User: How can a binder satisfy the backbone of an exposed strand while also covering a greasy helix face bordered by charges? That is the problem at this site on an OmpA-like domain-containing protein from Nitrospinota.

Target: MKIEGHTDNAPIRTAHFPSNWELSASRAAEVARMLVTAGFPGEKLSIEGFAQYRPKIPNDSPQSRAVNRRIETVYQRGSVRKNMIDILRR

Starting minibinder: GKQYIDLSKFGMVIELDGDEMVRIIFEDAKRSDVERVLRRIIRALRRIERNPPPNVLIMKRYFLEALKDL

Structure prediction before any mutation:
Amino acid sequence: MKIEGHTDNAPIRTAHFPSNWELSASRAAEVARMLVTAGFPGEKLSIEGFAQYRPKIPNDSPQSRAVNRRIETVYQRGSVRKNMIDILRR
Amino acid sequence: GKQYIDLSKFGMVIELDGDEMVRIIFEDAKRSDVERVLRRIIRALRRIERNPPPNVLIMKRYFLEALKDL
């Protein structure tokens, strides 16, 4: 399962988060910790930060910017890598 | 086609795309009971791995059954 962090297009520069890259990666990491606490196996998780560069919809309003401020967990049944490992084990 | 499960009161949406892909979308971190909801989602994911659904509507049913009584 991949955990993808996303921001809106507002520029950010803070002592804790120098850019939207760090912010998006940190938010993805927070969700990863929540999934492990809830019982998802940590060895099957990965995180990615995409900053503002993968918007779900155009950043045209406060509402659309709120939609773009999101974390997506992507689970693909029998993932390509997992399927290849299963084939090799046969 | 795409199917959706609206969990907006928990700040989440489940998006099902075909019978192979599940997206869990977390919008803004203001939520309660997130851990309990995630445990139910994980139950559905385990069921999908053990007994793959034949189509997206059956996959949605796995989630709806796991999320019953929330």
């Amino acid at each position: 399962m991949k955990i993808e962090g996303h921001t809106d297009n507002a520029p950010i520069r803070t002592a804790h988060f120098p850019s939207n890259w760090e912010l998006s990666a940190s938010r993805a990491a927070e969700v990863a910790r929540m999934l492990v606490t809830a019982g998802f196996p940590g060895e099957k998780l990965s995180i990615e930060g995409f900053a503002q560069y993968r918007p779900k919809i155009p950043n045209d309003s406060p509402q659309s910017r709120a939609v773009n401020r999101r974390i997506e967990t992507v689970y693909q049944r029998g993932s390509v890598r997992k399927n290849m490992i299963d084939i090799l084990r046969r | 086609g795409k199917q959706y499960i609206d969990l907006s009161k928990f700040g989440m949406v489940i998006e099902l795309d075909g019978d192979e892909m599940v997206r869990i979308i977390f919008e803004d971190a203001k939520r309660s009971d997130v851990e309990r909801v995630l445990r139910r989602i994980i139950r559905a994911l385990r069921r999908i791995e053990r007994n793959p659904p034949p189509n997206v509507l059956i996959m949605k049913r796995y989630f709806l059954e796991a999320l019953k009584d929330l």

Reply: The starting design pairs its third strand with the target's I71 to R77 stretch and lays its first helix over target M34, L35, A38 and F40. All structures and binding effects here are computed predictions, not measurements.

User: What do the binder replacements R23->S and I48->V do?

Reply: The variant ranks worse, so the start remains the incumbent, the best design so far. Binder R23 forms a salt bridge with target E72 and rests on target V74, whereas serine only grazes the strand. Valine keeps I48's contact with target R77, but binder D19 loses its salt bridge there. Either replacement could be responsible.

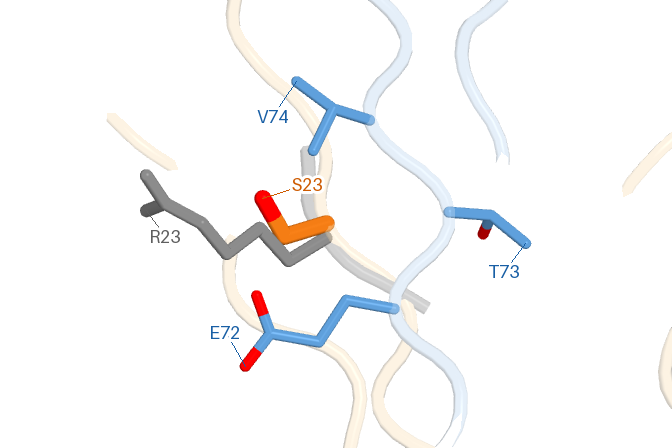
R23->S near target E72, T73 and V74, with the old side chain gray, the new one orange and target residues blue. Only one of the repeated predictions is pictured each time, with dashes for its possible hydrogen bonds; the text follows the consensus of the predictions, so the two can differ.

User: And V22->D?

Reply: Predicted binding is far weaker. Binder V22 pairs its backbone with target Y75 and lies against that residue. With aspartate, no reliable pose emerges. A charged group with little taste for strands probably suits this spot poorly.

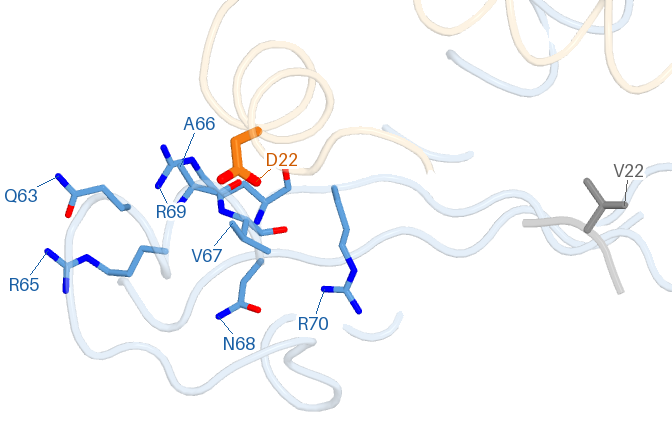
V22->D laid onto the earlier pose, with target Q63 and R65 through R70.

User: What about I24->Y?

Reply: It comes out behind. Binder I24 makes backbone hydrogen bonds with target T73. Tyrosine instead hydrogen-bonds to target K56 and touches target E72. The pose shifts, and binder D19 and E20 lose their backbone bonds to target R77, suggesting that accommodating the ring disturbs the pairing.

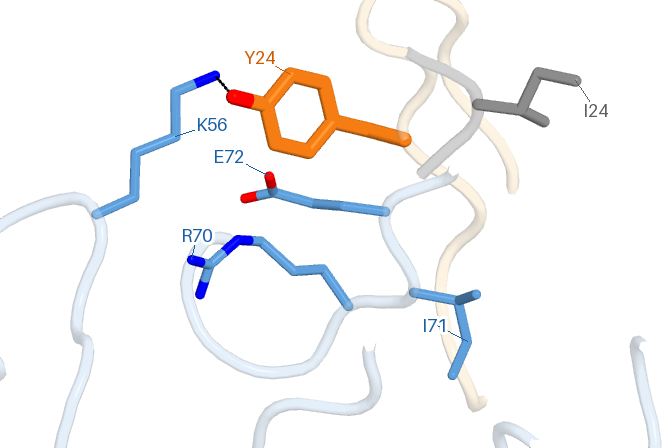
I24->Y with target K56, R70, I71 and E72, the old binder laid onto the new pose.

User: D19->S with E49->V?

Reply: Computed binding goes down. In the binder's loop, serine still hydrogen-bonds to target R77 but cannot form aspartate's salt bridge. On the helix, valine gives up E49's hydrogen bond to target Y75 and hardly reaches it. Either loss may matter.

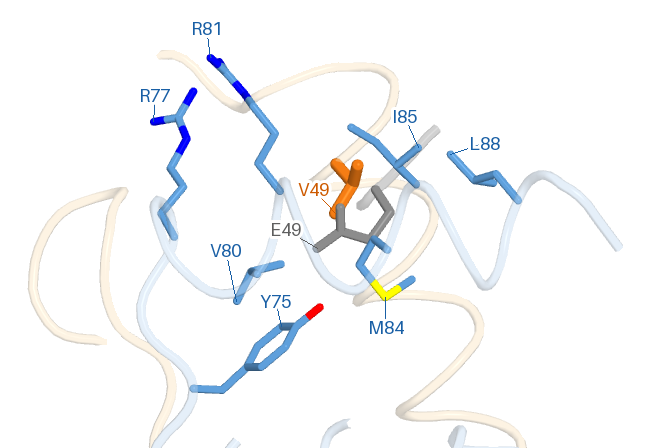
E49->V with target Y75, R77 and nearby residues.

User: D19->Q with M21->L?

Reply: This variant ranks far worse. In the incumbent, binder D19 bonds to target R77 and binder M21 leans on target V74. The variant has no dependable pose, so contacts cannot show which replacement does the damage.

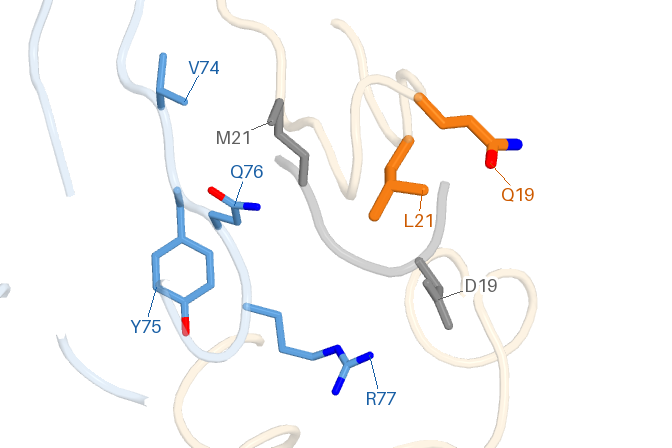
D19->Q and M21->L laid onto the earlier pose, with target V74 through R77.

User: How do E20->K and L45->A fare?

Reply: They come out far behind. Binder E20 pairs with the backbone of target R77, and binder L45 covers target Y75, but the variant cannot be placed with confidence. Reversing a charge near arginine or shrinking a hydrophobic helix residue could each contribute.

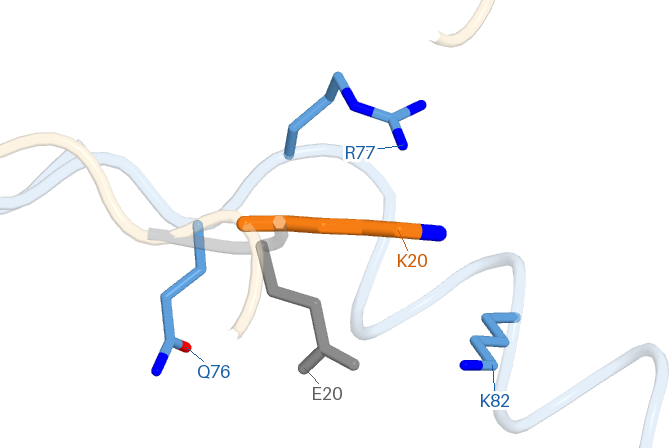
E20->K with target Q76, R77 and K82.

User: What does F26->S do?

Reply: It ranks better and becomes the incumbent. The binder's phenylalanine lies against target V31, I71 and T73. Serine gives up that packing, keeps the backbone pairing with target I71 and adds a hydrogen bond to that backbone. Binder R31 and E35 now reach target M34, and binder I42 reaches target L35, so removing the ring may let the helix settle closer.

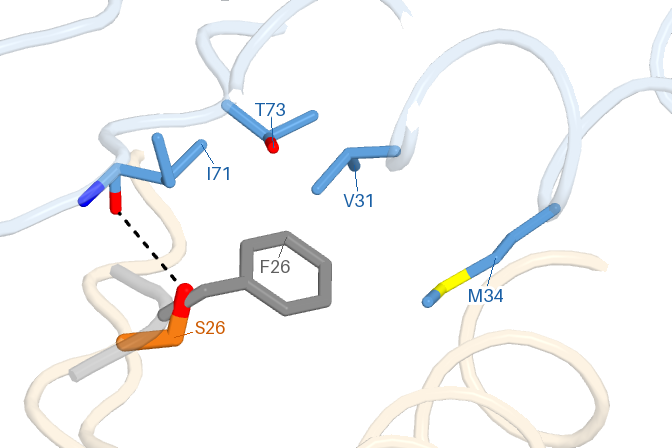
F26->S with target V31, M34, I71 and T73.

User: R23->V with E27->D?

Reply: Predicted binding is far stronger, and both are carried forward. Binder position 23 trades its salt bridge with target E72 for backbone pairing with target T73. In the binder's loop, E27 only skims the target, whereas D27 forms a salt bridge with target R27 and pairs with the backbone of target R69.

Binder D19 also takes over E20's backbone pairing with target R77, and binder E15 gains a salt bridge with target K56. The strand appears to slip by one residue into a new register, though neither replacement can be credited alone.

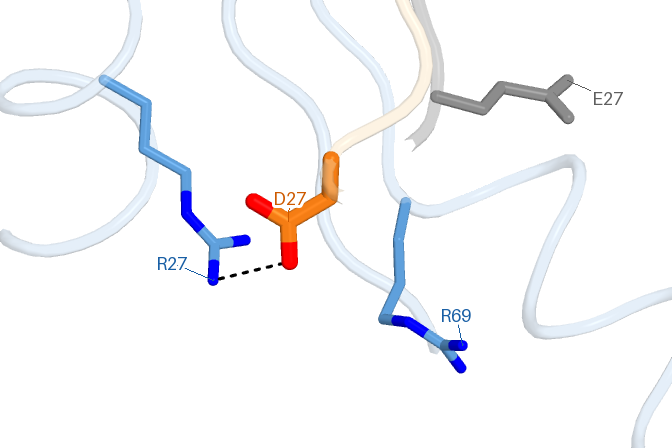
E27->D with target R27 and R69, the old binder laid onto the new pose.

User: R31->K with R39->P?

Reply: The variant ranks about the same, and the incumbent stays. On the binder's helix, lysine keeps R31's contact with target M34 but loses the salt bridge to target E30. Proline touches target A38, as R39 does. Although proline often strains helices, the pair shows no clear net cost.

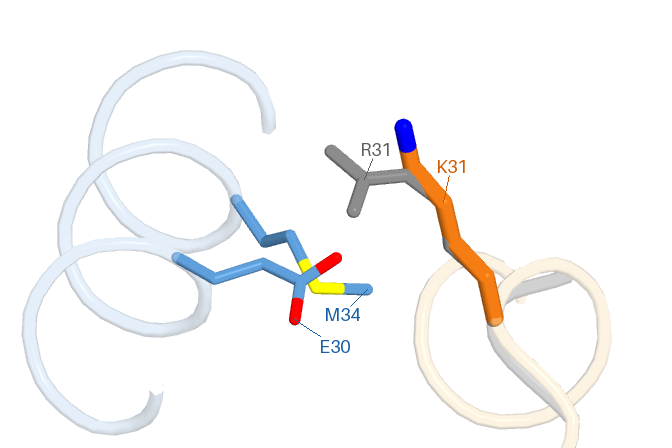
R31->K with target E30 and M34.

User: R31->M with I42->Y?

Reply: Computed binding goes down. Methionine touches target E30 and M34 but offers no salt bridge. Binder I42 sits against target L35, A38 and F40, while tyrosine moves toward target G39, F40 and P41. It hydrogen-bonds to that glycine's backbone as binder R46 loses its own bond there. Lost charge pairing or added bulk could explain the drop.

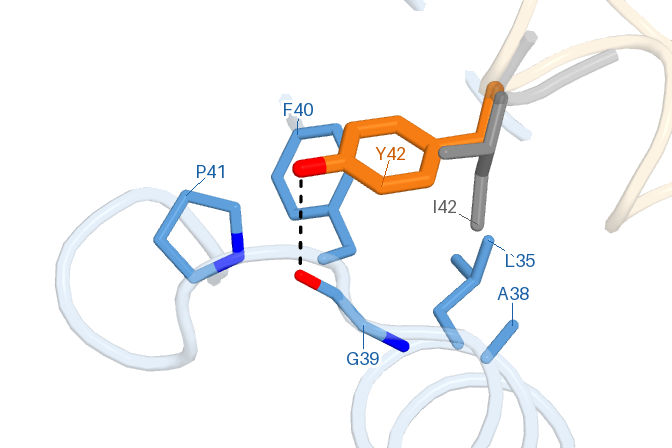
I42->Y with target L35 and A38 through P41.

User: K30->P with I42->V?

Reply: This pair comes out ahead, giving a new incumbent. Binder position 30 has no lasting target contact before or after, though proline might stiffen its loop. Valine exchanges I42's contact with target L35 for target G39, and binder L45 now reaches target F40. A snugger helix is plausible, but the two effects are not separated.

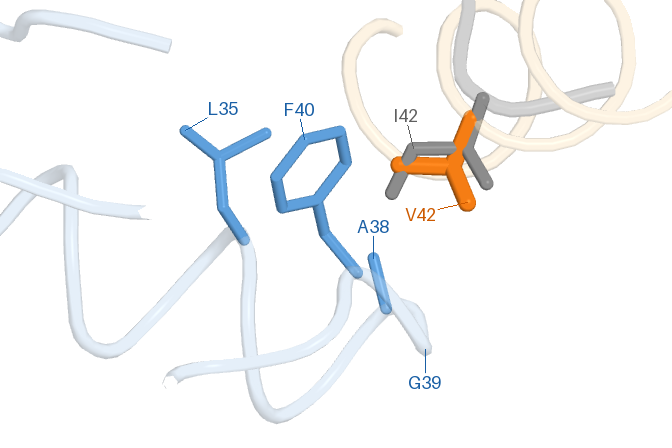
I42->V with target L35, A38, G39 and F40.

User: L38->M with P52->V?

Reply: Predicted binding is weaker. Binder L38 spans target M34 and L35, while methionine keeps only the latter. In the binder's loop, valine replaces proline's packing against target R77 with a backbone hydrogen bond. Thinner hydrophobic coverage or a looser loop may be the cost.

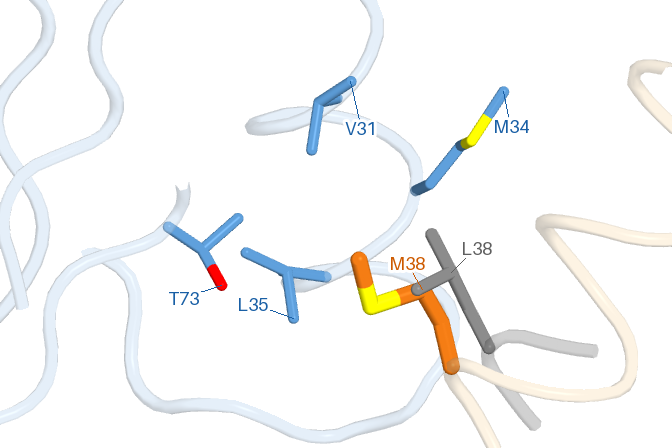
L38->M with target V31, M34, L35 and T73.

User: What about I48->L?

Reply: It ranks about level and is not kept. On the binder's helix, I48 rests against target R77, while leucine scarcely reaches it, suggesting that this contact contributes little.

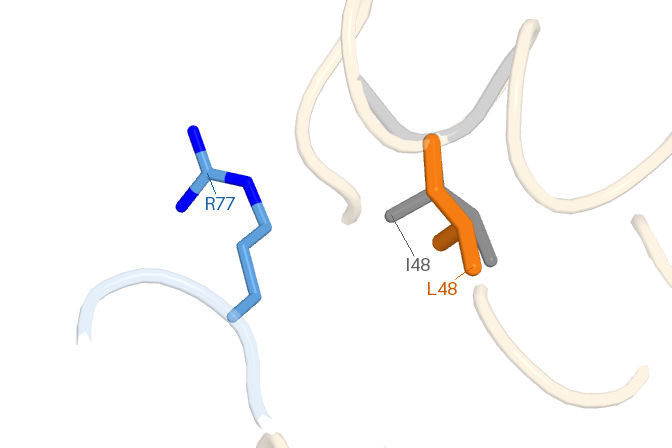
I48->L with target R77.

User: And E20->R?

Reply: Computed binding is essentially unchanged, so the incumbent stays. Binder E20 now lies against target V74, and arginine only brushes target V74 through Q76. In this register, the position seems not to need a negative charge.

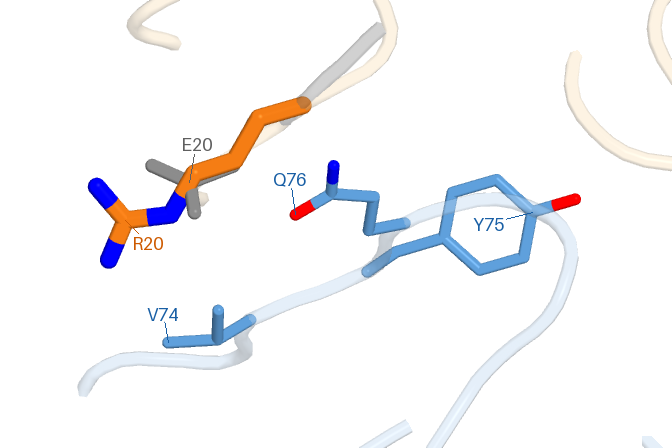
E20->R with target V74, Y75 and Q76.

User: D19->R?

Reply: It comes out about even and is not adopted. Binder D19 has backbone pairing and a salt bridge with target R77, whereas arginine puts a like charge beside it. The contacts do not explain why this is tolerated.

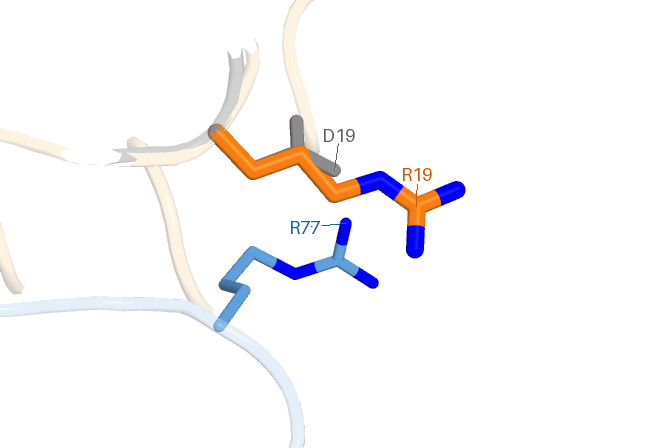
D19->R with target R77.

User: E20->R and I48->L together?

Reply: Predicted binding stays about the same, and neither is kept. The binder's contacts with target V74 and R77 fade as they do in the single variants, so both appear dispensable even together.

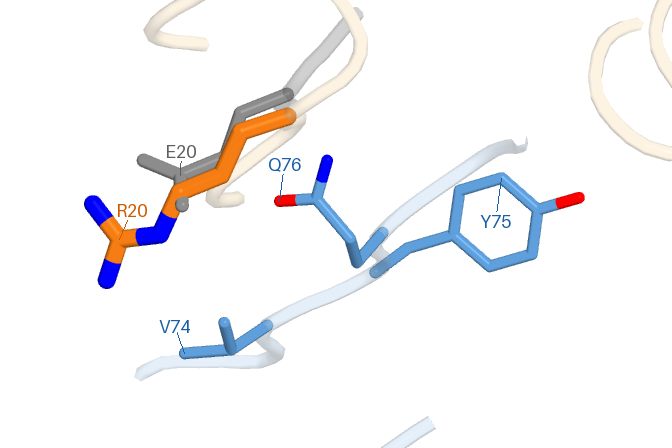
E20->R in the paired variant, with target V74, Y75 and Q76.

User: Which design is best overall?

Reply: The incumbent, carrying R23->V, F26->S, E27->D, K30->P and I42->V, ranks far better than the start, with a confidently predicted interface.

Final design: GKQYIDLSKFGMVIELDGDEMVVIISDDAPRSDVERVLRRIVRALRRIERNPPPNVLIMKRYFLEALKDL

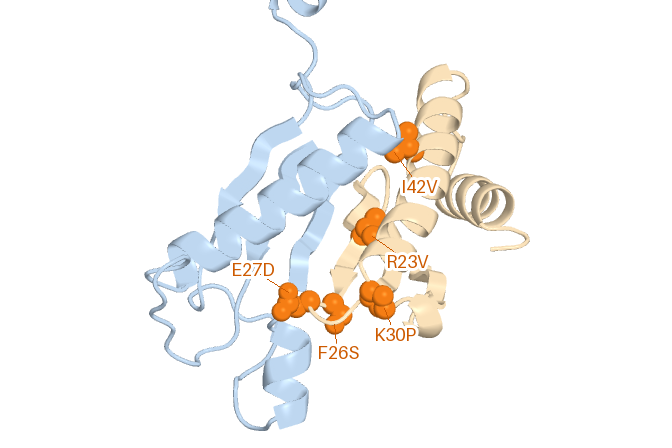
The whole final complex, target pale blue and binder pale orange, with side chains that differ from the start as orange spheres.

User: What does this target want from a binder?

Reply: The predictions favor backbone pairing from binder positions 19, 21, 23, 25 and 27 to target R77, Y75, T73, I71 and R69. They favor a small polar residue at binder 26, and valine at 23 together with aspartate at 27. Acidic binder residues 15, 27 and 28 meet target K56, R27 and R69.

On the helix, the favored design uses aliphatic side chains at binder 34, 38, 42 and 45 to cover target M34, L35, A38, F40 and Y75, with binder E49 hydrogen-bonding to that tyrosine. Binder 19, 20 and 48 tolerate the replacements tried in the final register.

In the starting register, the predictions argue against aspartate at binder 22 and tyrosine at 24. Tyrosine at 42, methionine at 38, alanine at 45 and valine at 49 also warrant caution, though each appears only alongside another replacement.